Client: The target is an archaeal two component response regulator: MPDLNRVAKRMYNIHPNAMRLVVGEEIDGTFTLESAEFFQTDFQAEGGLDGDDAVYRFATTEHNDAVVVGRQRPGEDGWTMIGEVETVERVDATDATDA

The starting binder is: SEIDYEKEPHAVFLDRRIGGYLFNINVLYAGRDERGRKIWSVRIFPRKILPDGTTVPLKYMLKEEVLASLLTDEVIDRLVAEVLAAVKAQ

Computed backbone of the complex, before any changes:
Amino acid sequence: MPDLNRVAKRMYNIHPNAMRLVVGEEIDGTFTLESAEFFQTDFQAEGGLDGDDAVYRFATTEHNDAVVVGRQRPGEDGWTMIGEVETVERVDATDATDA
Amino acid sequence: SEIDYEKEPHAVFLDRRIGGYLFNINVLYAGRDERGRKIWSVRIFPRKILPDGTTVPLKYMLKEEVLASLLTDEVIDRLVAEVLAAVKAQ
Repeated sequence: MPDLNRVAKRMYNIHPNAMRLVVGEEIDGTFTLESAEFFQTDFQAEGGLDGDDAVYRFATTEHNDAVVVGRQRPGEDGWTMIGEVETVERVDATDATDA
Repeated sequence: SEIDYEKEPHAVFLDRRIGGYLFNINVLYAGRDERGRKIWSVRIFPRKILPDGTTVPLKYMLKEEVLASLLTDEVIDRLVAEVLAAVKAQ
């Protein structure tokens, strides 16, 4: 069995606590995952970005070398692929109070 | 990452609601065959639809015969066609 993807494992371990994710070149924000699951080495998660009403889905790629992200806005039937997770960090309690 | 995700679409996410279940279906780019044609693999994450309309992940996959009765060859063929259309449209 190959090892779990590092990004996915970190997201799984932080969940359900808020986390900072950098996705592609456009998104750097605070995400909260409603679900995160491994089926063997296959990862999936769904959650939201603070200030956004879209649903975000995260999945490991076939070769388990990246976590890709799709967004589904309210009222849409499909998903828009927006890139891969480049950075995963816990949200510092101090940062959380800076609103 | 060694895969150029911006140059080649690497995933298409789909959902299908069938028989009281929501199937999250993630179609993932898996490379090219020896003739250069793209290979796609399918990962399926089943969720149960609760009476209030929310969904929860199943603890384990449905039994094979139940899964086959919901995700029939026809459903799979339509999913493949939908993926190919989405990849062409970007």

Consultant: Every structure and outcome here reflects a computed view of the interface, not a laboratory measurement.

Client: Does the variant with Asp15Gln, Ile25Tyr and Phe45Gln bind less well than the starting design?

Consultant: No, it is predicted to bind about as well. Binder position 15 gives up a salt bridge to target Arg57 but escapes the like charge of target Glu46. The backbone of binder Tyr25 hydrogen-bonds to that arginine, while position 45 trades aromatic packing for a hydrogen bond to target Glu37 and contact with Phe39. Gains and losses may cancel. The start remains the parent sequence, on which variants are built.

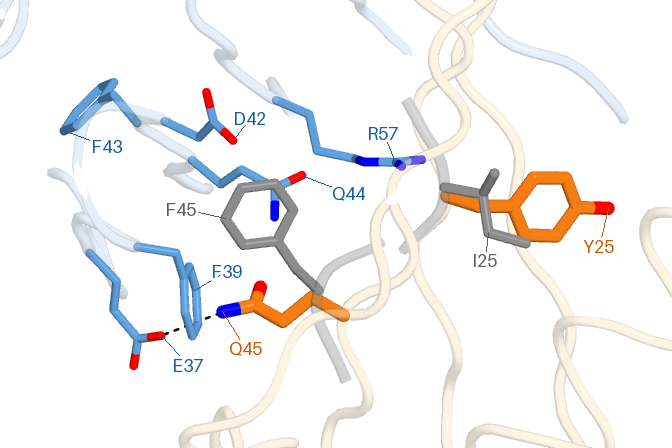
Phe45Gln and Ile25Tyr, with old side chains gray, new ones orange, and target residues including Glu37, Phe39 and Arg57 blue. Dashes in these pictures mark polar contacts in a single prediction; the text counts only contacts that most of the models share.

Client: Will Phe13His, Leu28Gly and Phe45Ile let the binder engage the target more strongly?

Consultant: No, far less strongly in the prediction, which finds no reliable bound arrangement. In the parent sequence, Phe13 lies against a largely nonpolar target patch including Ala59, Val68, Trp79 and Met81, while binder Leu28 and Phe45 rest on other parts of the surface. Lost packing is a likely cause, though no single mutation can be blamed.

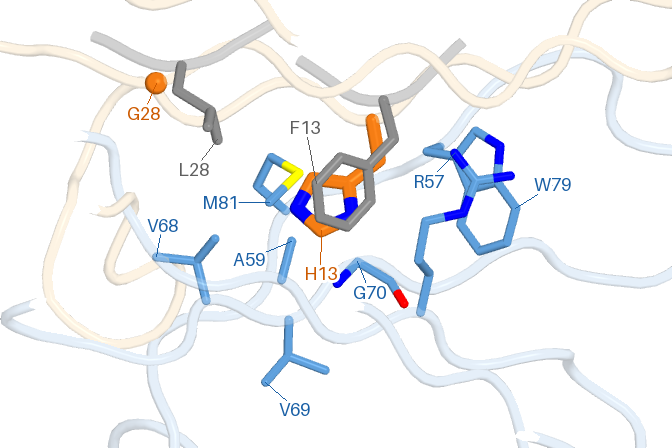
Phe13His and Leu28Gly, superimposed on the parent sequence's pose, with target Arg57, Ala59, Val68, Trp79 and Met81.

Client: How do Ala11Ser, Arg43Lys and Arg47Lys look for binding?

Consultant: Unremarkable, with predicted binding about unchanged. Binder Lys43 keeps the arginine's salt bridges to target Asp42 and Glu62, as befits a swap that preserves charge. Binder position 47 exchanges a hydrogen bond to target Ser35 for a salt bridge to Glu37, and position 11 still only grazes the target. None is carried forward.

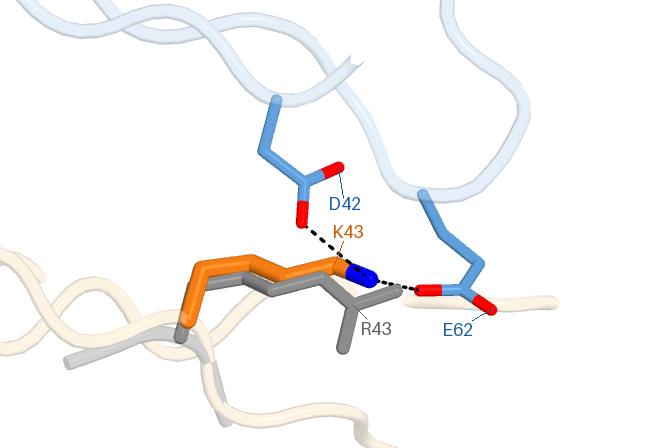
Arg43Lys beside target Asp42 and Glu62.

Client: Does the Phe45Ala variant bind less well than the parent sequence?

Consultant: Yes, far less well by prediction, and its placement becomes uncertain. The ring, on the binder's third strand, covers target Glu37, Asp42, Phe43 and Gln44. Even polar residues offer carbon surfaces for packing, and alanine's methyl group is probably too small to reach them.

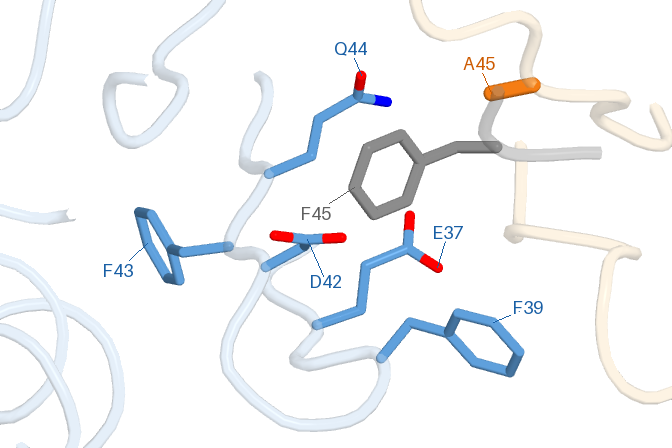
Phe45Ala, overlaid on the parent sequence's pose, with target Glu37, Phe39, Asp42, Phe43 and Gln44.

Client: Will Asp15Gln alone let the binder engage more strongly?

Consultant: Yes, predicted binding is much stronger. On the binder's first strand, aspartate pairs with target Arg57 and hydrogen-bonds to Trp79, but sits near the negative Glu46. Glutamine only brushes these residues. Meanwhile binder Asn24 switches its hydrogen bond from target Gln44 to Glu46, and binder Ile25 gains a backbone bond to target Arg57. Relief of repulsion may outweigh the lost salt bridge here. This becomes the parent sequence.

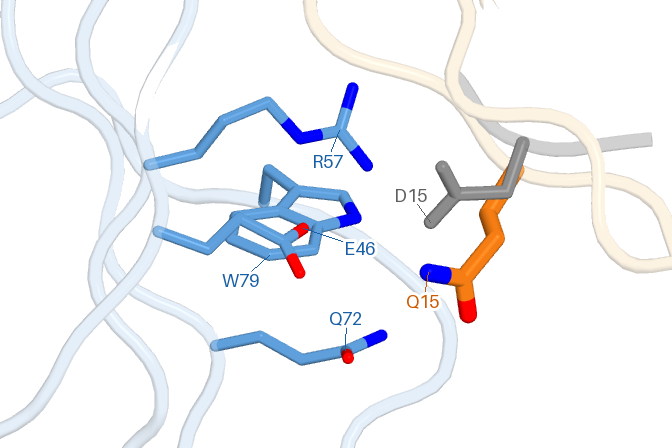
Asp15Gln among target Glu46, Arg57, Gln72 and Trp79.

Client: How do Ala11Pro and Val83Ala look?

Consultant: Promising: modelled binding improves, and both are kept. In a binder loop, Pro11 settles against target Val68 and Met81, which alanine hardly reaches, and proline may also stiffen the loop. Position 83, in the binder's helix, has no persistent target contact either way. Proline is the likelier contributor, but no variant separates the two.

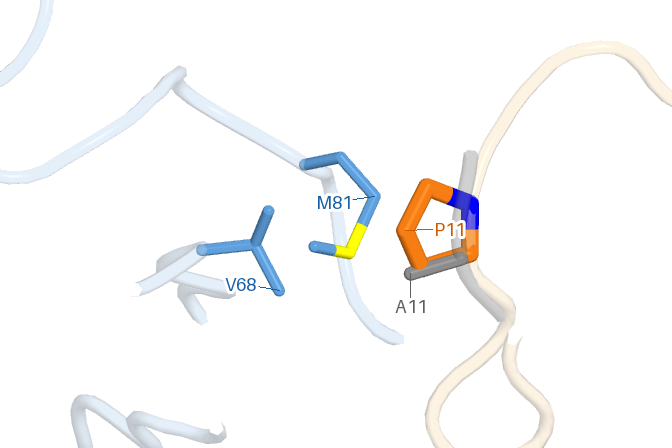
Ala11Pro next to target Val68 and Met81.

Client: Does Gln15Asp weaken binding relative to this parent sequence?

Consultant: Yes, greatly, according to the prediction. The salt bridge to target Arg57 returns, but the binder shifts. Its Phe13 leaves target Met81, its Leu14 loses a backbone bond to target Arg57, and its Asn24 lets go of target Glu46. One attractive charge pair apparently cannot pay for that rearrangement, so glutamine stays.

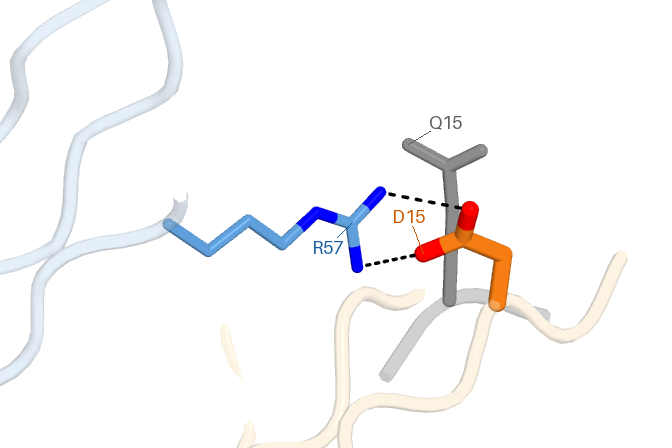
Gln15Asp near target Arg57, with the previous binder superimposed on the new pose.

Client: Will Tyr60Glu strengthen binding?

Consultant: No, binding is expected to be far weaker. The binder's loop tyrosine only skims target Phe39, and glutamate makes no lasting contact. Yet the binder moves, losing the same contacts at its positions 13, 14 and 24. The local contacts do not explain so large an effect, though added negative charge may suit this acidic surface poorly.

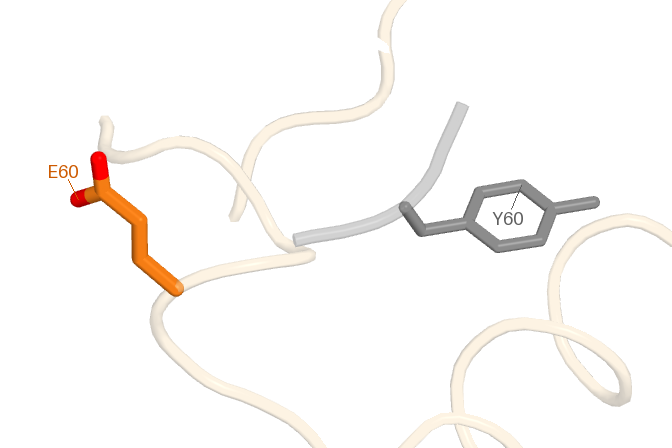
Tyr60Glu, with the previous binder overlaid on the new pose and no target residue near enough to draw.

Client: How does Leu14Gly look for binding?

Consultant: Poor; predicted binding deteriorates sharply, with no dependable docking. Binder Leu14 hydrogen-bonds to target Arg57 through its backbone, which glycine could also do. Its flexibility and missing side chain, however, may unsettle the strand that presents both this bond and binder Phe13.

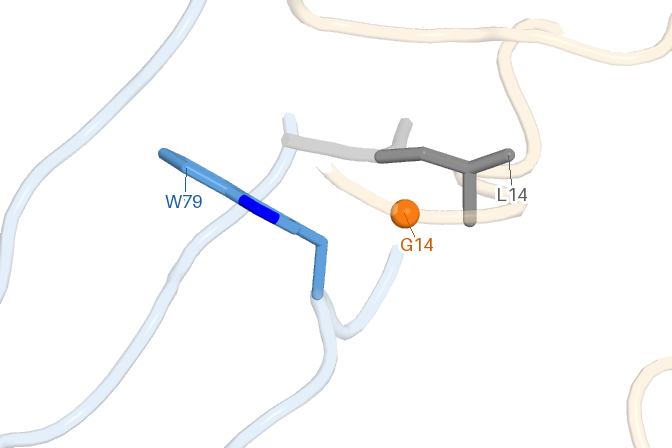
Leu14Gly, placed on the parent sequence's pose, with target Trp79.

Client: Does the Lys59Gly variant bind less well?

Consultant: No, it is predicted to bind better, and it becomes the parent sequence. The binder's loop lysine lightly touches target Glu37 and Phe39, and glycine only the latter. Elsewhere, binder His10, Phe13 and Asn26 gain packing with target Met81, Phe58 and Ala59 respectively, while some contacts disappear, including binder Arg47's bond to target Ser35. A more pliable loop may let the binder seat differently.

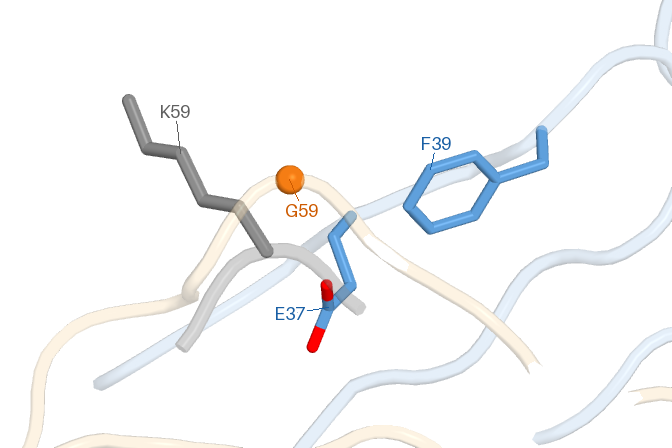
Lys59Gly near target Glu37 and Phe39.

Client: Will Phe13Glu let the binder engage more strongly?

Consultant: No, far less strongly as modelled, and no convincing complex forms. The binder's ring nestles among target Arg57, Phe58, Ala59, Gly70, Trp79 and Met81. Glutamate might seem a partner for the arginine, but it removes the aromatic surface and would probably bury a charge in mostly nonpolar surroundings.

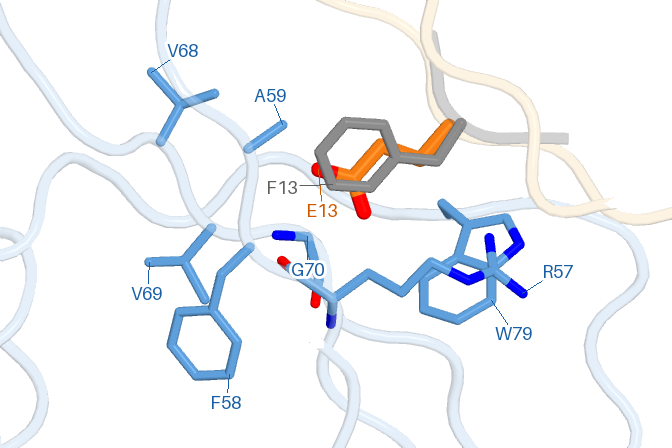
Phe13Glu with target residues including Arg57, Phe58, Ala59 and Trp79.

Client: How does Leu28Tyr look?

Consultant: Poor; computed binding falls steeply. Leucine, on the binder's second strand, makes only glancing contact in this parent sequence. Tyrosine hydrogen-bonds to the backbone of target Thr60 and leans on Thr61 and Glu62. However, binder Pro11 loses target Val68 and Met81, and binder Phe13 loses target Phe58. The larger ring seems to win its contacts at the expense of more useful ones.

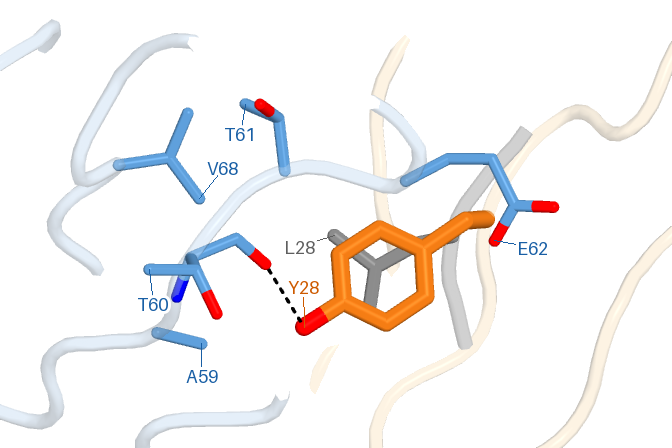
Leu28Tyr beside target Ala59, Thr60, Thr61, Glu62 and Val68.

Client: Does the variant with His10Leu, Gln15Asp and Arg43Leu bind less well than the parent sequence?

Consultant: No, it binds better in the prediction, and all three are carried forward. Binder Leu10 keeps contact with target Met81, a natural nonpolar partner. Binder Leu43 still rests on target Asp42, without the salt bridges to it and Glu62. Binder Asp15 regains its bonds to target Arg57 and Trp79, despite nearby Glu46. Since Gln15Asp alone is harmful in an earlier parent sequence, either its cost depends on context or the leucines outweigh it.

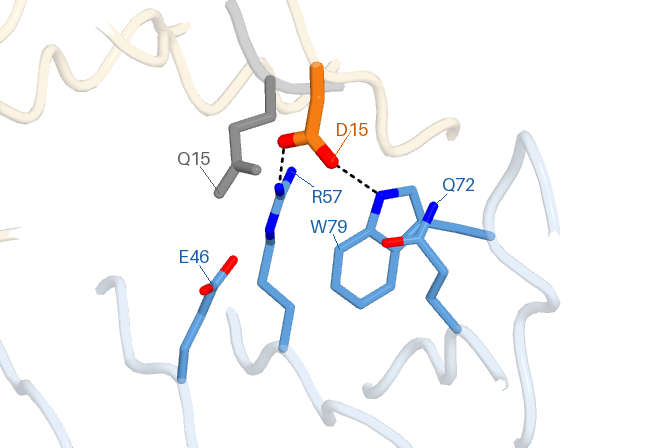
Gln15Asp among target Glu46, Arg57, Gln72 and Trp79.

Client: Will Phe45Lys give a stronger hold on the target?

Consultant: No, a weaker one is predicted. Phenylalanine now lies against target Phe39 and Gln44. Lysine adds a salt bridge to target Asp42 and a hydrogen bond to Gln44, but loses Phe39, and binder Lys63 stops packing against target Asp42. The polar gains apparently fall short of replacing the ring.

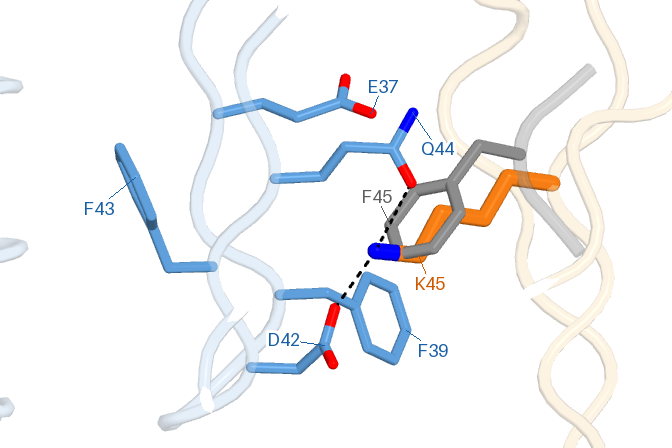
Phe45Lys with target Glu37, Phe39, Asp42, Phe43 and Gln44.

Client: How do Leu10Val and Asp15Leu look for binding?

Consultant: Poor; predicted binding is far worse, and the binder cannot be placed with confidence. The shorter valine may not reach target Met81, while leucine cannot reproduce aspartate's polar bonds to target Arg57 and Trp79. Either or both could be responsible.

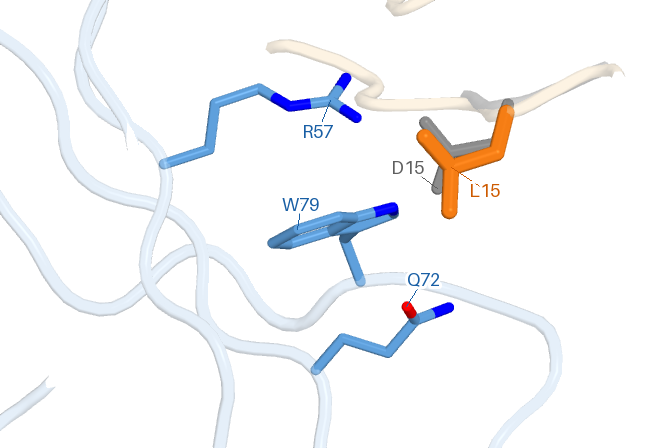
Asp15Leu near target Arg57, Gln72 and Trp79.

Client: Does the Glu65Asn variant bind less well?

Consultant: No, about as well, by prediction. Glutamate on the binder's fifth strand sits near target Glu62. Asparagine removes that like-charge pairing and forms no stable contact of its own. The repulsion may be mild, perhaps screened by water, and the parent sequence stands.

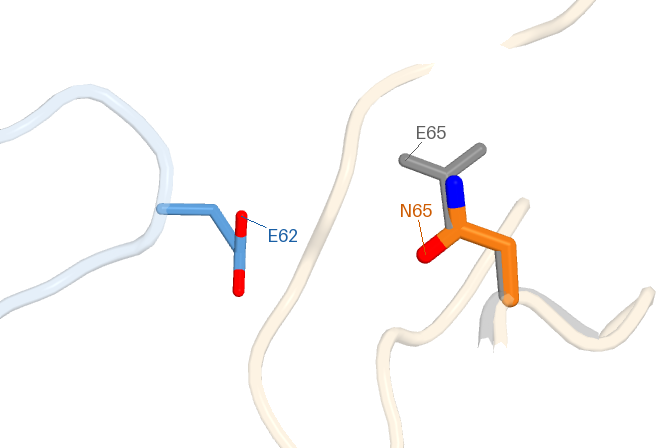
Glu65Asn beside target Glu62.

Client: Will Asp15Trp let the binder engage more strongly?

Consultant: No, it is expected to bind far less strongly. Tryptophan forfeits the bonds to target Arg57 and Trp79 and, for all its size, scarcely meets them. Binder Asn24 gains hydrogen bonds, but binder Asn26 loses one to target Gln44, and binder Lys63 loses its salt bridge to target Glu62. This site seems to have little use for bulk.

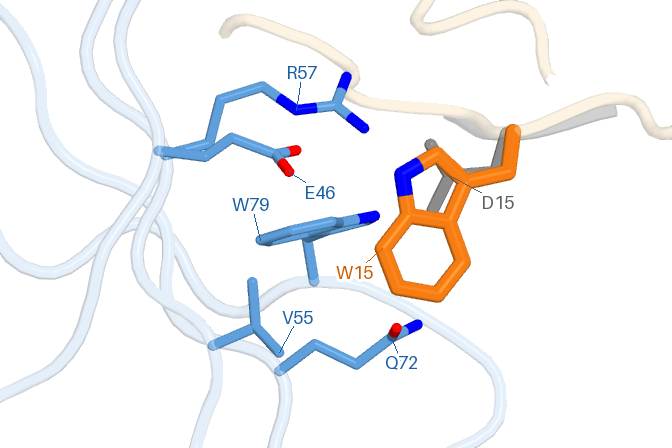
Asp15Trp among target Glu46, Val55, Arg57, Gln72 and Trp79.

Client: Which design comes out best overall?

Consultant: The one carrying His10Leu, Ala11Pro, Arg43Leu, Lys59Gly and Val83Ala, with position 15 back at aspartate. It is predicted to bind far better than the start, with a confidently modelled interface.

Its sequence is: SEIDYEKEPLPVFLDRRIGGYLFNINVLYAGRDERGRKIWSVLIFPRKILPDGTTVPLGYMLKEEVLASLLTDEVIDRLVAEALAAVKAQ

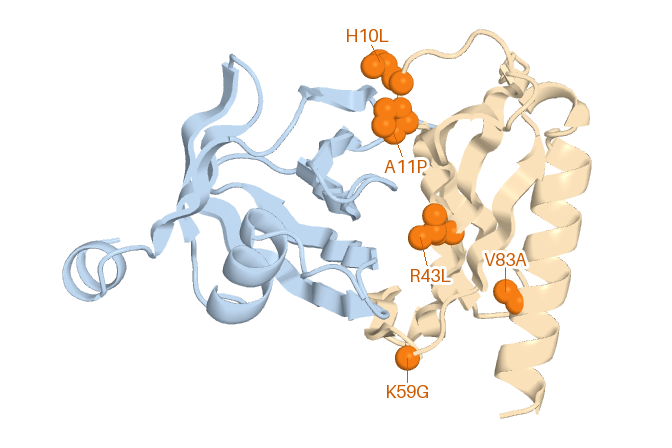
The whole final complex, with the target pale blue, the binder pale orange and side chains that differ from the start as orange spheres.

Client: What does this target want from a binder?

Consultant: The predictions favor two aromatic anchors: binder Phe13 against target Arg57, Ala59, Gly70, Trp79 and Met81, and binder Phe45 against target Phe39 and Gln44. Hydrogen bonds accompany them, from the backbones of binder Leu14 and Ile25 to target Arg57, and from binder Asn24 and Asn26 to target Gln44.

They also favor glycine at binder position 59 and a modest polar side chain at 15, where glutamine wins the direct comparisons although the best design has aspartate. Nonpolar Leu10, Pro11 and Leu43 suit the binder too, but are supported only in combinations.

On the binder, the predictions argue against shrinking or charging either anchor, and against glycine at 14, tryptophan at 15, tyrosine at 28 and glutamate at 60. They generally favor preserving the existing packing over adding a salt bridge or hydrogen bond that disturbs it.